Interviewer: The target is the Enterobacterales cell division protein FtsZ, which assembles into a ring where bacteria divide; the sequence here may be only part of it. The binder is an antibody Fv, with a heavy chain (HC) and a light chain (LC), each numbered straight along its own sequence.
Target, FtsZ: MYGTALMPRHAVVPGTMIKHKGKYWRASANLEKGLYALTPSEVTRINSDTIEVMLNQRGLPLIN
Starting binder, HC then LC: VH: EVQLVESGGGLVQPGGSLRLSCAASGFTFSSYLMHWVRQAPGKGLEWVASIDIDGDYTSYADSVKGRFTISADTSKNTAYLQMNSLRAEDTAVYYCARGPDTSSDTWLGGEMDYWGQGTLVTVSS VL: DIQMTQSPSSLSASVGDRVTITCRASQSVLINNLAWYQQKPGKAPKLLIYSASTLQSGVPSRFSGSRSGTDFTLTISSLQPEDFATYYCQQLDYSFTWTFGQGTKVELK

Computed backbone of the complex, before any changes:
């Protein structure tokens, strides 16, 4: 793991790995009412203004 | 008692339009993910469209994108499927189905626990 | 772009047989969001199993679901007369799309 950073929710693209409520999620659709994100078993819709994204080895958002 | 009742099916010519309705009762309609699933005669199930009513989000199968629109009217507890530019391959029984309660922080997402009895759409010259 | 492939497409069995139906996902995505449905002719599908292995309320305990990698299995431990039907798997992917398998028809031998 190469750390995390906060970024504006509107900038999160599908596939970005994020940290939310102590879990790691894969970002999906990003809409006005929220960012959808999924684990293998759960779905959530996040409406926070900022999102904690996981970073790759170059310090950029980790996109899977 | 959860109930879903589809209506609006019928015979339509290719290129025509129909609007299907799914009247819901027995649960808090606006809190649930709702689906349309179709089944062509003698064929399997095909997902068509979904709406997260609380999240104002819609998703569509590639086969219907740009032609079909899913919507909901929470004052009438009714979901709709507007079908435009209909083709022969759209001939099917159309079911509405209830997904998970999306009003909670997290949900499971995949299952469709209650289904209506379906409405038949026939697209034929 | 997830495909769900069920096998077999059909099978013949006798009352009391153990029946196994397999559903394979084309990719390792949202594997636990798999559901199984039973459908009888002229009727709507009925949810049997969700989250790969959780039995829906009111479904007999002879039905069970399991997962090994991208392979998901529905098992009927002792087939009953009311179990002759078509069975579908279904999953949700990370793109927020739902995909059904093509179905498996279980017929009386």
């Amino acid at each position: 793991m190469y750390g995390t950073a906060l970024m504006p929710r509107h900038a999160v693209v599908p596939g970005t790995m994020i940290k939310h409520k102590g879990k790691y999620w894969r970002a999906s659709a990003n809409l006005e009412k929220g960012l959808y994100a999924l684990t293998p078993s759960e779905v959530t819709r996040i409406n926070s203004d900022t999102i904690e994204v996981m970073l790759n080895q170059r310090g950029l958002p980790l996109i899977n | 008692e959860v109930q879903l009742v589809e209506s609006g099916g019928g015979l339509v010519q290719p290129g025509g339009s129909l609007r299907l309705s799914c009247a819901a009762s027995g649960f808090t309609f606006s809190s649930y993910l709702m689906h349309w699933v179709r089944q062509a005669p003698g064929k399997g199930l095909e997902w068509v469209a979904s709406i997260d009513i609380d999240g104002d989000y819609t998703s569509y199968a590639d086969s219907v994108k740009g032609r079909f629109t899913i919507s909901a009217d929470t004052s009438k507890n009714t979901a709709y499927l507007q079908m435009n530019s209909l083709r022969a391959e759209d001939t099917a029984v159309y079911y509405c189905a209830r997904g998970p309660d999306t009003s909670s922080d997290t949900w499971l997402g995949g299952e469709m626990d209650y289904w209506g009895q379906g409405t038949l759409v026939t697209v034929s010259s | 772009d997830i495909q769900m492939t069920q096998s077999p497409s059909s099978l013949s069995a006798s009352v009391g047989d153990r029946v196994t139906i397999t559903c394979r996902a084309s990719q390792s995505v949202l594997i636990n969001n798999l559901a199984w449905y039973q459908q009888k002719p002229g009727k709507a599908p009925k949810l049997l199993i969700y989250s790969a292995s959780t039995l829906q309320s009111g479904v007999p305990s002879r039905f069970s679901g399991s997962r090994s990698g991208t392979d998901f299995t529905l098992t009927i431990s002792s087939l009953q007369p009311e179990d002759f039907a078509t069975y579908y798997c279904q999953q949700l992917d990370y793109s927020f799309t739902w995909t059904f398998g093509q179905g498996t028809k279980v017929e009386l031998k």
How does the starting design sit?

Designer: Everything I say about structure or binding comes from computed models; none of it has been measured. In the model, both chains lie across target strands containing Trp25 to Leu31, Tyr36 to Thr39 and Glu42 to Arg45, plus nearby loops. On HC, Asp52 hydrogen-bonds to target Tyr36 and pairs with target Arg45, which Asp54 also pairs with. HC Tyr57 lies against target Ala29, Leu31 and Tyr36, while HC Trp107 covers target Tyr36, Val43 and Thr44. On LC, Tyr94 rests on target Arg26 and Leu38, and Phe96 on target Tyr36 and Val43. LC Leu30 and Asn32 reach the loop at target Pro40 and Ser41.

Interviewer: Start with HC Tyr57, in CDR-H2. How does predicted binding shift, if at all, with the Y57L variant?

Designer: It shifts upward, and by a large margin, so the mutation is carried forward. Tyr57 touches target Ala29, Leu31 and Tyr36; Leu57 keeps Leu31 and Tyr36 but gives up Ala29. Nearby, HC Asp54 gains a backbone hydrogen bond to target Lys33, and HC Asp56 gains a salt bridge with the same lysine. A compact, greasy side chain probably suits this apolar patch, and the new lysine contacts may contribute too.

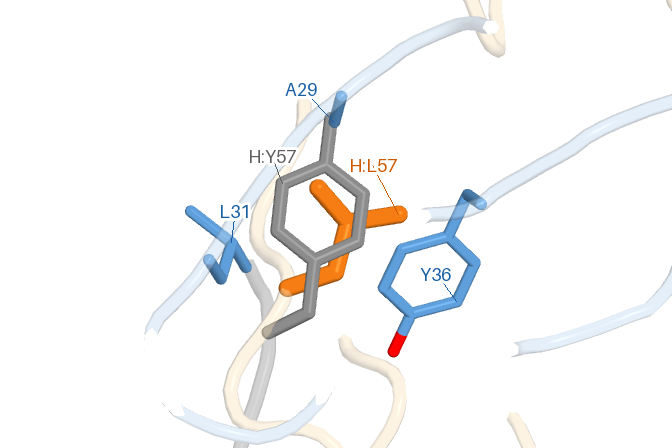
HC Y57L, with the old side chain in gray, the new one in orange and target residues Ala29, Leu31 and Tyr36 in blue. Only one of the repeated predictions is pictured each time, with dashes for its possible hydrogen bonds; a bond that most other predictions lack is treated as absent in the text.

Interviewer: Next is HC Trp107, in CDR-H3. Rate W107R as positive, negative or null for predicted affinity.

Designer: Negative, most likely, and strongly so; the working design keeps Trp107. There, the tryptophan spreads over target Tyr36, Val43, Thr44 and Arg45, and its backbone hydrogen-bonds to the backbone of Val43. With Arg107, the model no longer settles on a reliable placement, so there are no new contacts to read. My inference is that arginine cannot replace the broad aromatic surface that tryptophan lays over this patch.

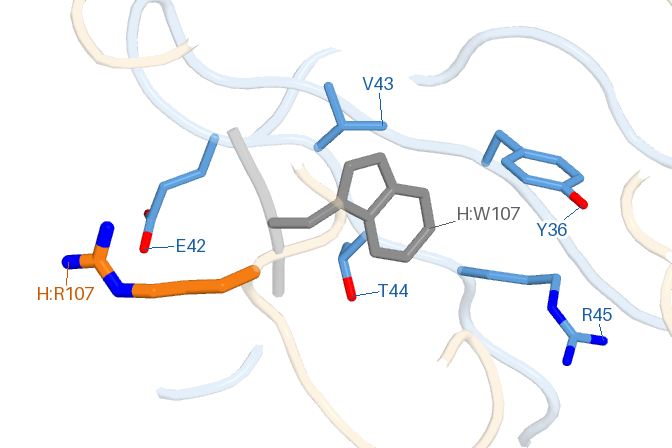
HC W107R, shown with target residues Tyr36, Val43, Thr44 and Arg45.

Interviewer: On the light chain, Tyr94 sits in CDR-L3. Does predicted binding survive Y94W intact?

Designer: Yes, intact: the variant comes out about level with the working design, and Tyr94 stays. Tyrosine rests on target Arg26 and Leu38, with a backbone hydrogen bond to Ser28. Tryptophan keeps all of that and adds contact with target Thr39. One large aromatic ring seems to do the job of the other here, and the additional contact brings no visible gain.

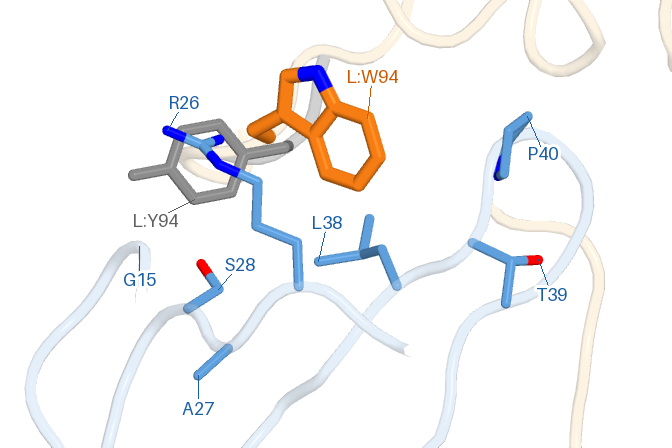
LC Y94W, shown with target residues Arg26, Ser28, Leu38 and Thr39.

Interviewer: Back in CDR-H2, HC Asp54 pairs with target Arg45. Does D54L weaken the predicted interaction?

Designer: No, the interaction tightens, by a plain margin, and Leu54 joins Leu57 in the working design. That is surprising on contacts alone. Asp54 gives up its salt bridge with target Arg45 and its backbone hydrogen bond to target Lys33, and Leu54 only grazes those two residues. In partial exchange, the backbone of HC Thr102 gains a hydrogen bond to Arg45. Perhaps a second acid near Arg45 is dispensable while Asp52 is there, but the contacts do not fully explain the improvement.

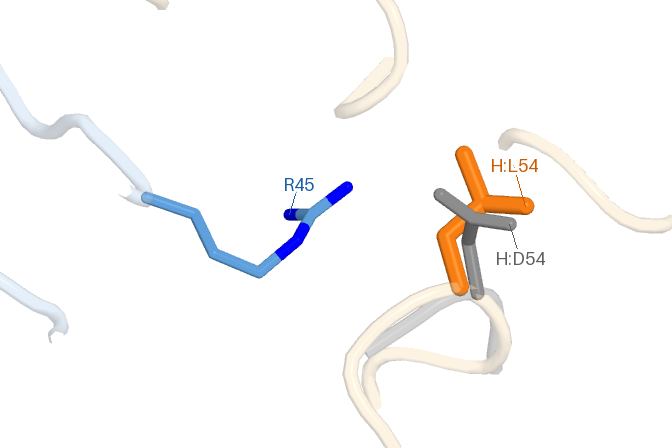
HC D54L, shown with target residue Arg45.

Interviewer: LC Phe96 is also in CDR-L3. With F96Y, is predicted binding to the target tightened or loosened?

Designer: Loosened, by the look of it, and heavily, so Phe96 stays. In the working design it now fills in against target Ser28, Tyr36, Leu38 and Val43. Tyr96 has only light contact with Tyr36 and Val43. HC Leu57 picks up target Ala29, which does not rescue the variant. The two side chains differ by one hydroxyl, so the likely problem is a polar group placed in a largely apolar pocket.

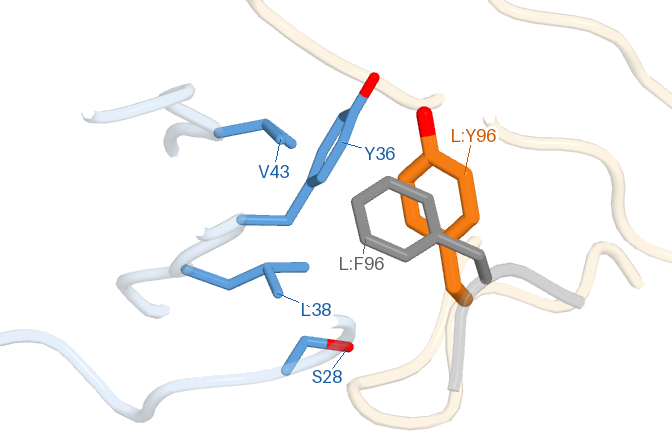
LC F96Y, shown with target residues Ser28, Tyr36, Leu38 and Val43.

Interviewer: HC Gly55 lies between Leu54 and Asp56. Would G55F leave the binder binding the target any differently from the working design?

Designer: Yes, much more weakly, according to the prediction, and the glycine is retained. Gly55 lies close to target Leu31, Lys33, Tyr36 and Arg45 while making only slight contact with them. Once phenylalanine is there, the modelled complex loses its dependable arrangement. A bulky side chain probably has too little room at this point in the loop.

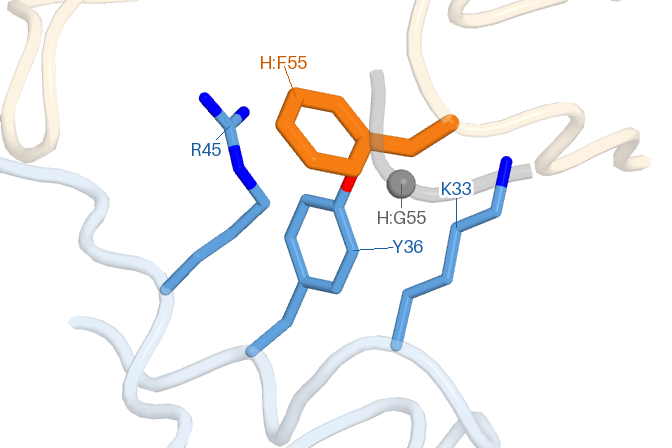
HC G55F, shown with target residues Lys33, Tyr36 and Arg45.

Interviewer: HC position 57 can be tested in the other direction, now that Leu54 is present. How does predicted binding shift, if at all, with L57Y?

Designer: It shifts downward, by a plain margin, and Leu57 is kept. The tyrosine recovers contact with target Ala29 and still touches Leu31 and Tyr36, so it contacts more of the target than leucine does. Meanwhile, LC Phe96 loses its contact with target Ser28. The preference for leucine therefore holds with either residue at HC 54. The smaller apolar side chain seems the better match, even though it reaches fewer target residues.

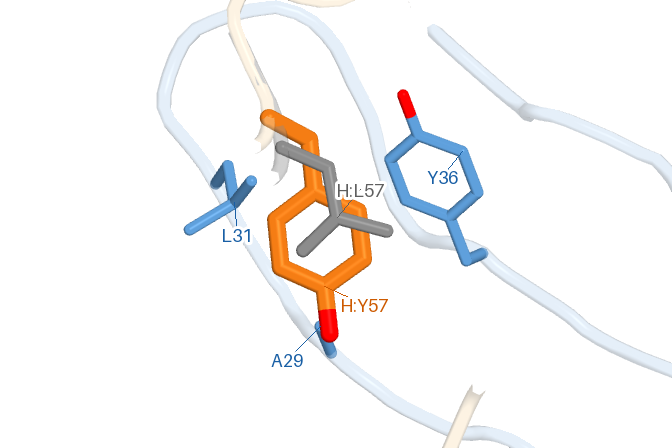
HC L57Y, shown with target residues Ala29, Leu31 and Tyr36.

Interviewer: Tryptophan has been tried at LC Tyr94; now a branched aliphatic. Rate Y94I as positive, negative or null for predicted affinity.

Designer: Negative, most likely, by a plain margin, so Tyr94 remains. Isoleucine still touches target Arg26, and the backbone hydrogen bond to Ser28 survives, but contact with target Leu38 is gone. Since tryptophan holds level here and isoleucine does not, the position appears to need the reach of a large aromatic side chain, with greasiness alone falling short.

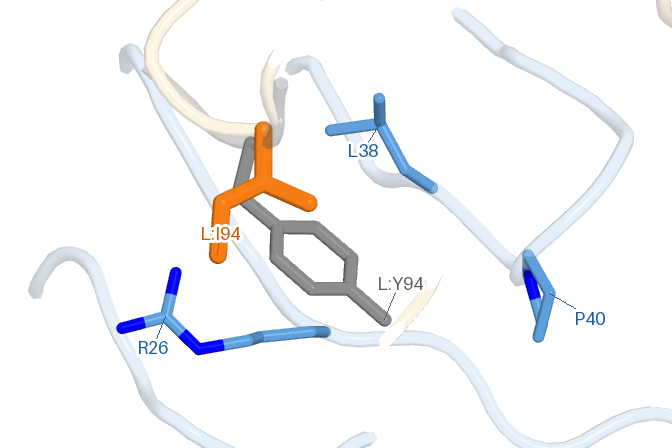
LC Y94I, shown with target residues Arg26 and Leu38.

Interviewer: At HC Gly55, the smallest possible step is a single methyl group. Does predicted binding survive G55A intact?

Designer: No, it weakens, and by a large margin; Gly55 stays. The glycine's slight contacts with target Leu31, Lys33, Tyr36 and Arg45 give way to a model with no trustworthy placement of the binder. Alanine is far smaller than phenylalanine, yet it fares badly too. That suggests this spot tolerates almost no side chain at all.

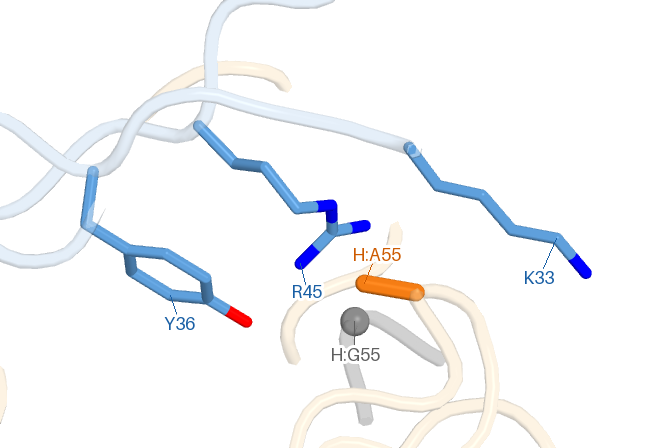
HC G55A, shown with target residues Lys33, Tyr36 and Arg45.

Interviewer: HC Asp56 faces target Lys33. Does D56W weaken the predicted interaction between binder and target?

Designer: Yes, it weakens the interaction considerably, and the working design holds on to Asp56. The aspartate both touches Lys33 and forms a salt bridge with it. Trp56 still lies against the lysine but has no charge to offer it. The lost charge pairing is the likeliest reason, since contact with Lys33 persists.

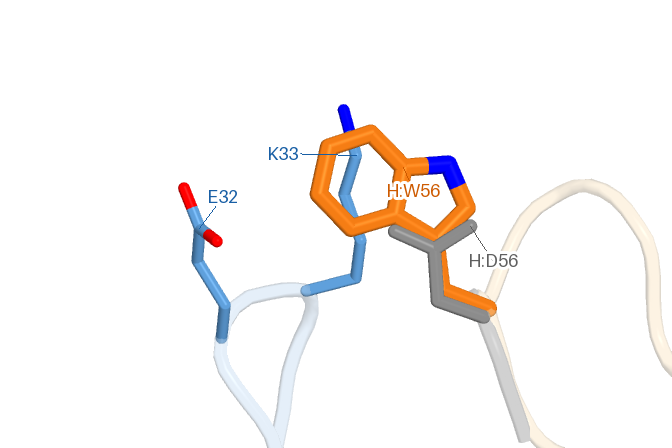
HC D56W, shown with target residue Lys33.

Interviewer: LC Ile31, in CDR-L1, sits near the target's proline loop. With I31V, is predicted binding tightened or loosened?

Designer: Seemingly neither; the two come out about level, and Ile31 stays. Both side chains only brush target Pro40. Valine is just slightly smaller and equally apolar, so such a light contact probably has little to lose.

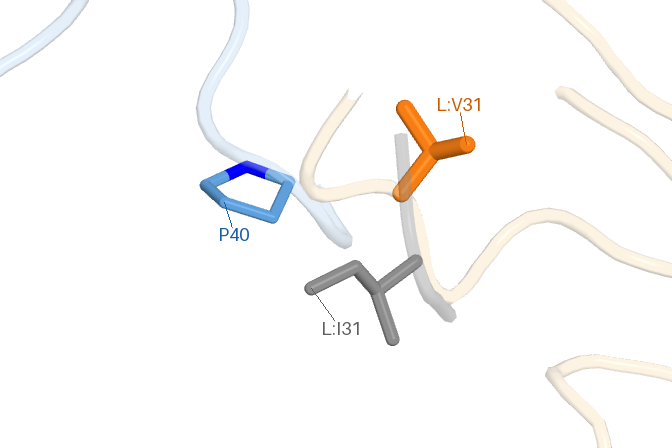
LC I31V, shown with target residue Pro40.

Interviewer: LC Phe96 again, this time to an aliphatic residue. Would F96L leave the binder binding the target any differently from the working design?

Designer: Yes, more strongly, by a plain margin in the prediction, so Leu96 is carried forward alongside HC Leu54 and Leu57. Phenylalanine contacts target Ser28, Tyr36, Leu38 and Val43; leucine keeps the first three and releases Val43. Set beside the tyrosine result, this suggests the pocket wants an apolar side chain but does not need an aromatic one. Why leucine should beat phenylalanine is not evident from the contacts.

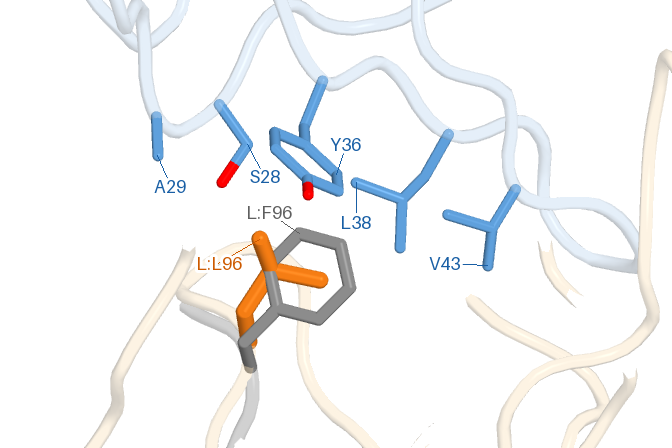
LC F96L, shown with target residues Ser28, Tyr36, Leu38 and Val43.

Interviewer: HC Trp107 has been tested with a charged residue. How does predicted binding shift, if at all, with the apolar W107I?

Designer: It shifts sharply downward, and Trp107 stays. The original covers target Tyr36, Val43, Thr44 and Arg45 and has its backbone pairing with Val43. With Ile107, the model again fails to place the binder with any certainty. Isoleucine is apolar but much smaller and not aromatic, so avoiding charge is evidently not enough. Tryptophan's broad ring system looks like the feature that matters.

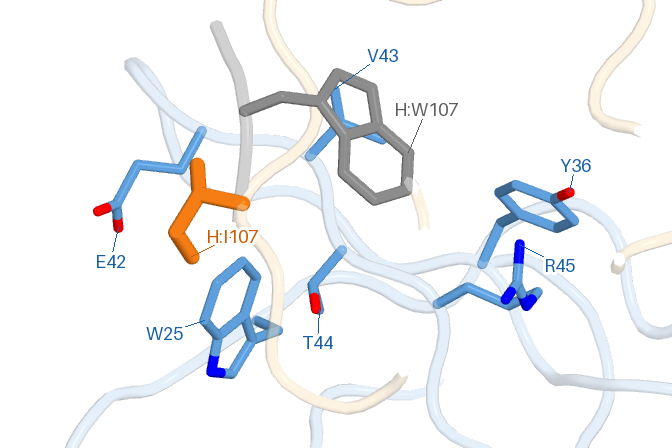
HC W107I, shown with target residues Tyr36, Val43, Thr44 and Arg45.

Interviewer: With Leu96 now beside it, LC Tyr94 may behave differently. Rate Y94W as positive, negative or null for predicted affinity in this new setting.

Designer: Null, most likely, and Tyr94 remains. Tryptophan retains target Arg26 and Leu38 and the backbone hydrogen bond to Ser28, while also touching Thr39 and Pro40. As before Leu96 arrived, the wider contact earns nothing detectable. Either large aromatic seems to satisfy this position.

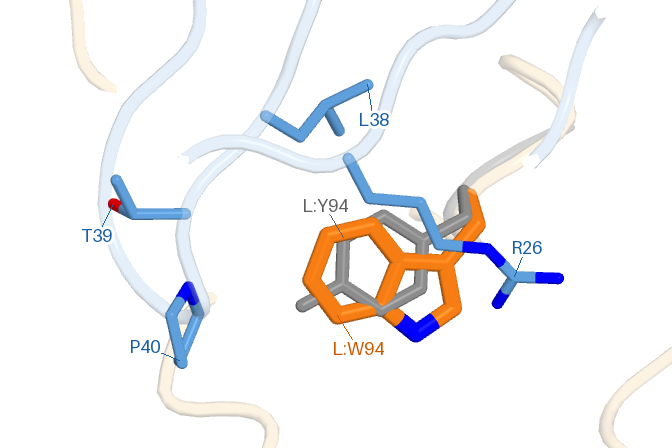
LC Y94W in the Leu96 background, shown with target residues Arg26, Leu38, Thr39 and Pro40.

Interviewer: LC Asn32, in CDR-L1, meets the proline loop through its backbone. Does predicted binding survive N32Y intact?

Designer: Yes, intact, with no real difference from the working design, which keeps Asn32. The backbone-to-backbone hydrogen bond with target Pro40 is present in both. Tyr32 also lays its side chain on Pro40, and neighbouring LC Asn33 gains a backbone hydrogen bond there. The shared backbone bond may be what counts, leaving the side chain fairly free.

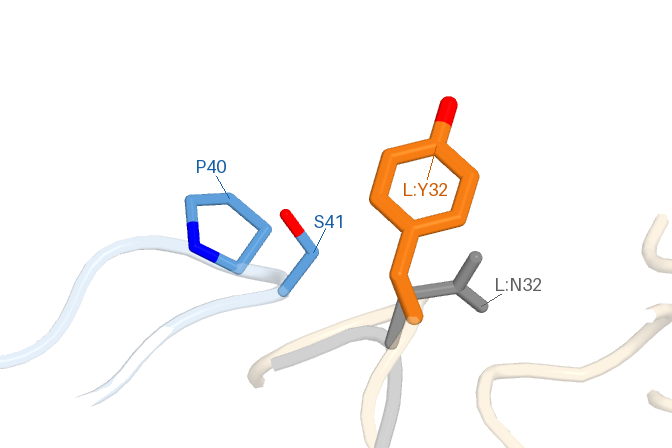
LC N32Y, shown with target residues Pro40 and Ser41.

Interviewer: LC Leu92, in CDR-L3, sits at the edge of the contact. Does L92S weaken the predicted interaction?

Designer: Yes, it weakens the interaction by a plain margin, so Leu92 stays. The leucine makes only light contact with target Leu38 and Val43, and serine holds no lasting contact with the target. LC Asn32 also loses its backbone hydrogen bond with Pro40. A small polar side chain probably makes a poor substitute beside two apolar target residues.

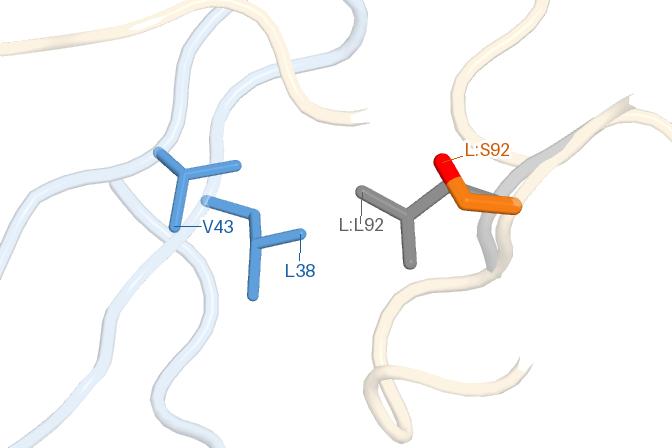
LC L92S, shown with target residues Leu38 and Val43.

Interviewer: Which design stands as the best overall, and what does it look like?

Designer: It is the starting binder with HC D54L/Y57L and LC F96L, and it is predicted to bind far better than the start.
Final binder, HC then LC: VH: EVQLVESGGGLVQPGGSLRLSCAASGFTFSSYLMHWVRQAPGKGLEWVASIDILGDLTSYADSVKGRFTISADTSKNTAYLQMNSLRAEDTAVYYCARGPDTSSDTWLGGEMDYWGQGTLVTVSS VL: DIQMTQSPSSLSASVGDRVTITCRASQSVLINNLAWYQQKPGKAPKLLIYSASTLQSGVPSRFSGSRSGTDFTLTISSLQPEDFATYYCQQLDYSLTWTFGQGTKVELK

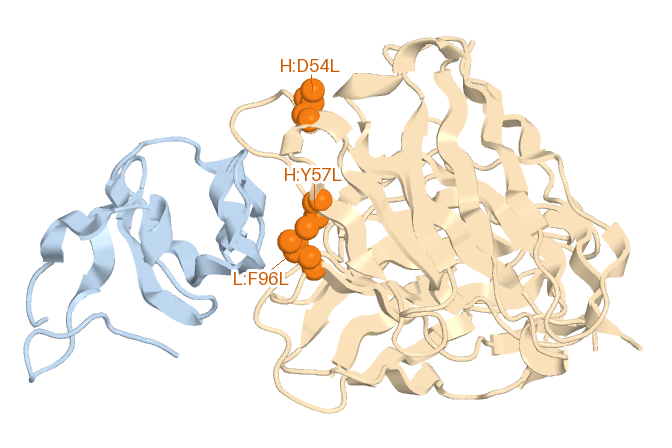
The whole final complex, with the target in pale blue, the binder in pale orange and the side chains that differ from the start as orange spheres.

Interviewer: What, then, does this target want from a binder?

Designer: The predictions favor a greasy centre with well-placed acids around it. Over target Leu31 and Tyr36, HC 57 does best with leucine rather than tyrosine. LC 96 wants an apolar side chain, leucine ahead of phenylalanine, and tyrosine's hydroxyl is best avoided. HC 107 calls for tryptophan across target Tyr36 to Arg45; neither arginine nor isoleucine replaces it. LC 94 needs a large aromatic to cover Arg26 and Leu38, and tyrosine and tryptophan serve equally.

For charge, keep HC Asp56 opposite target Lys33. HC Asp52 pairs with Arg45 in the final model, though it is never varied, so its importance is only inferred. An acid at HC 54 is not needed, and leucine is favored there for reasons that remain partly unclear. Leave HC 55 as glycine, since even alanine is predicted to be costly.

Around target Pro40, LC 31 accepts isoleucine or valine, and LC 32 accepts asparagine or tyrosine. LC Leu92 deserves to stay apolar despite its light touch. The broader lesson is that more contacts do not guarantee tighter predicted binding: the kind of side chain, and its fit, seem to matter more.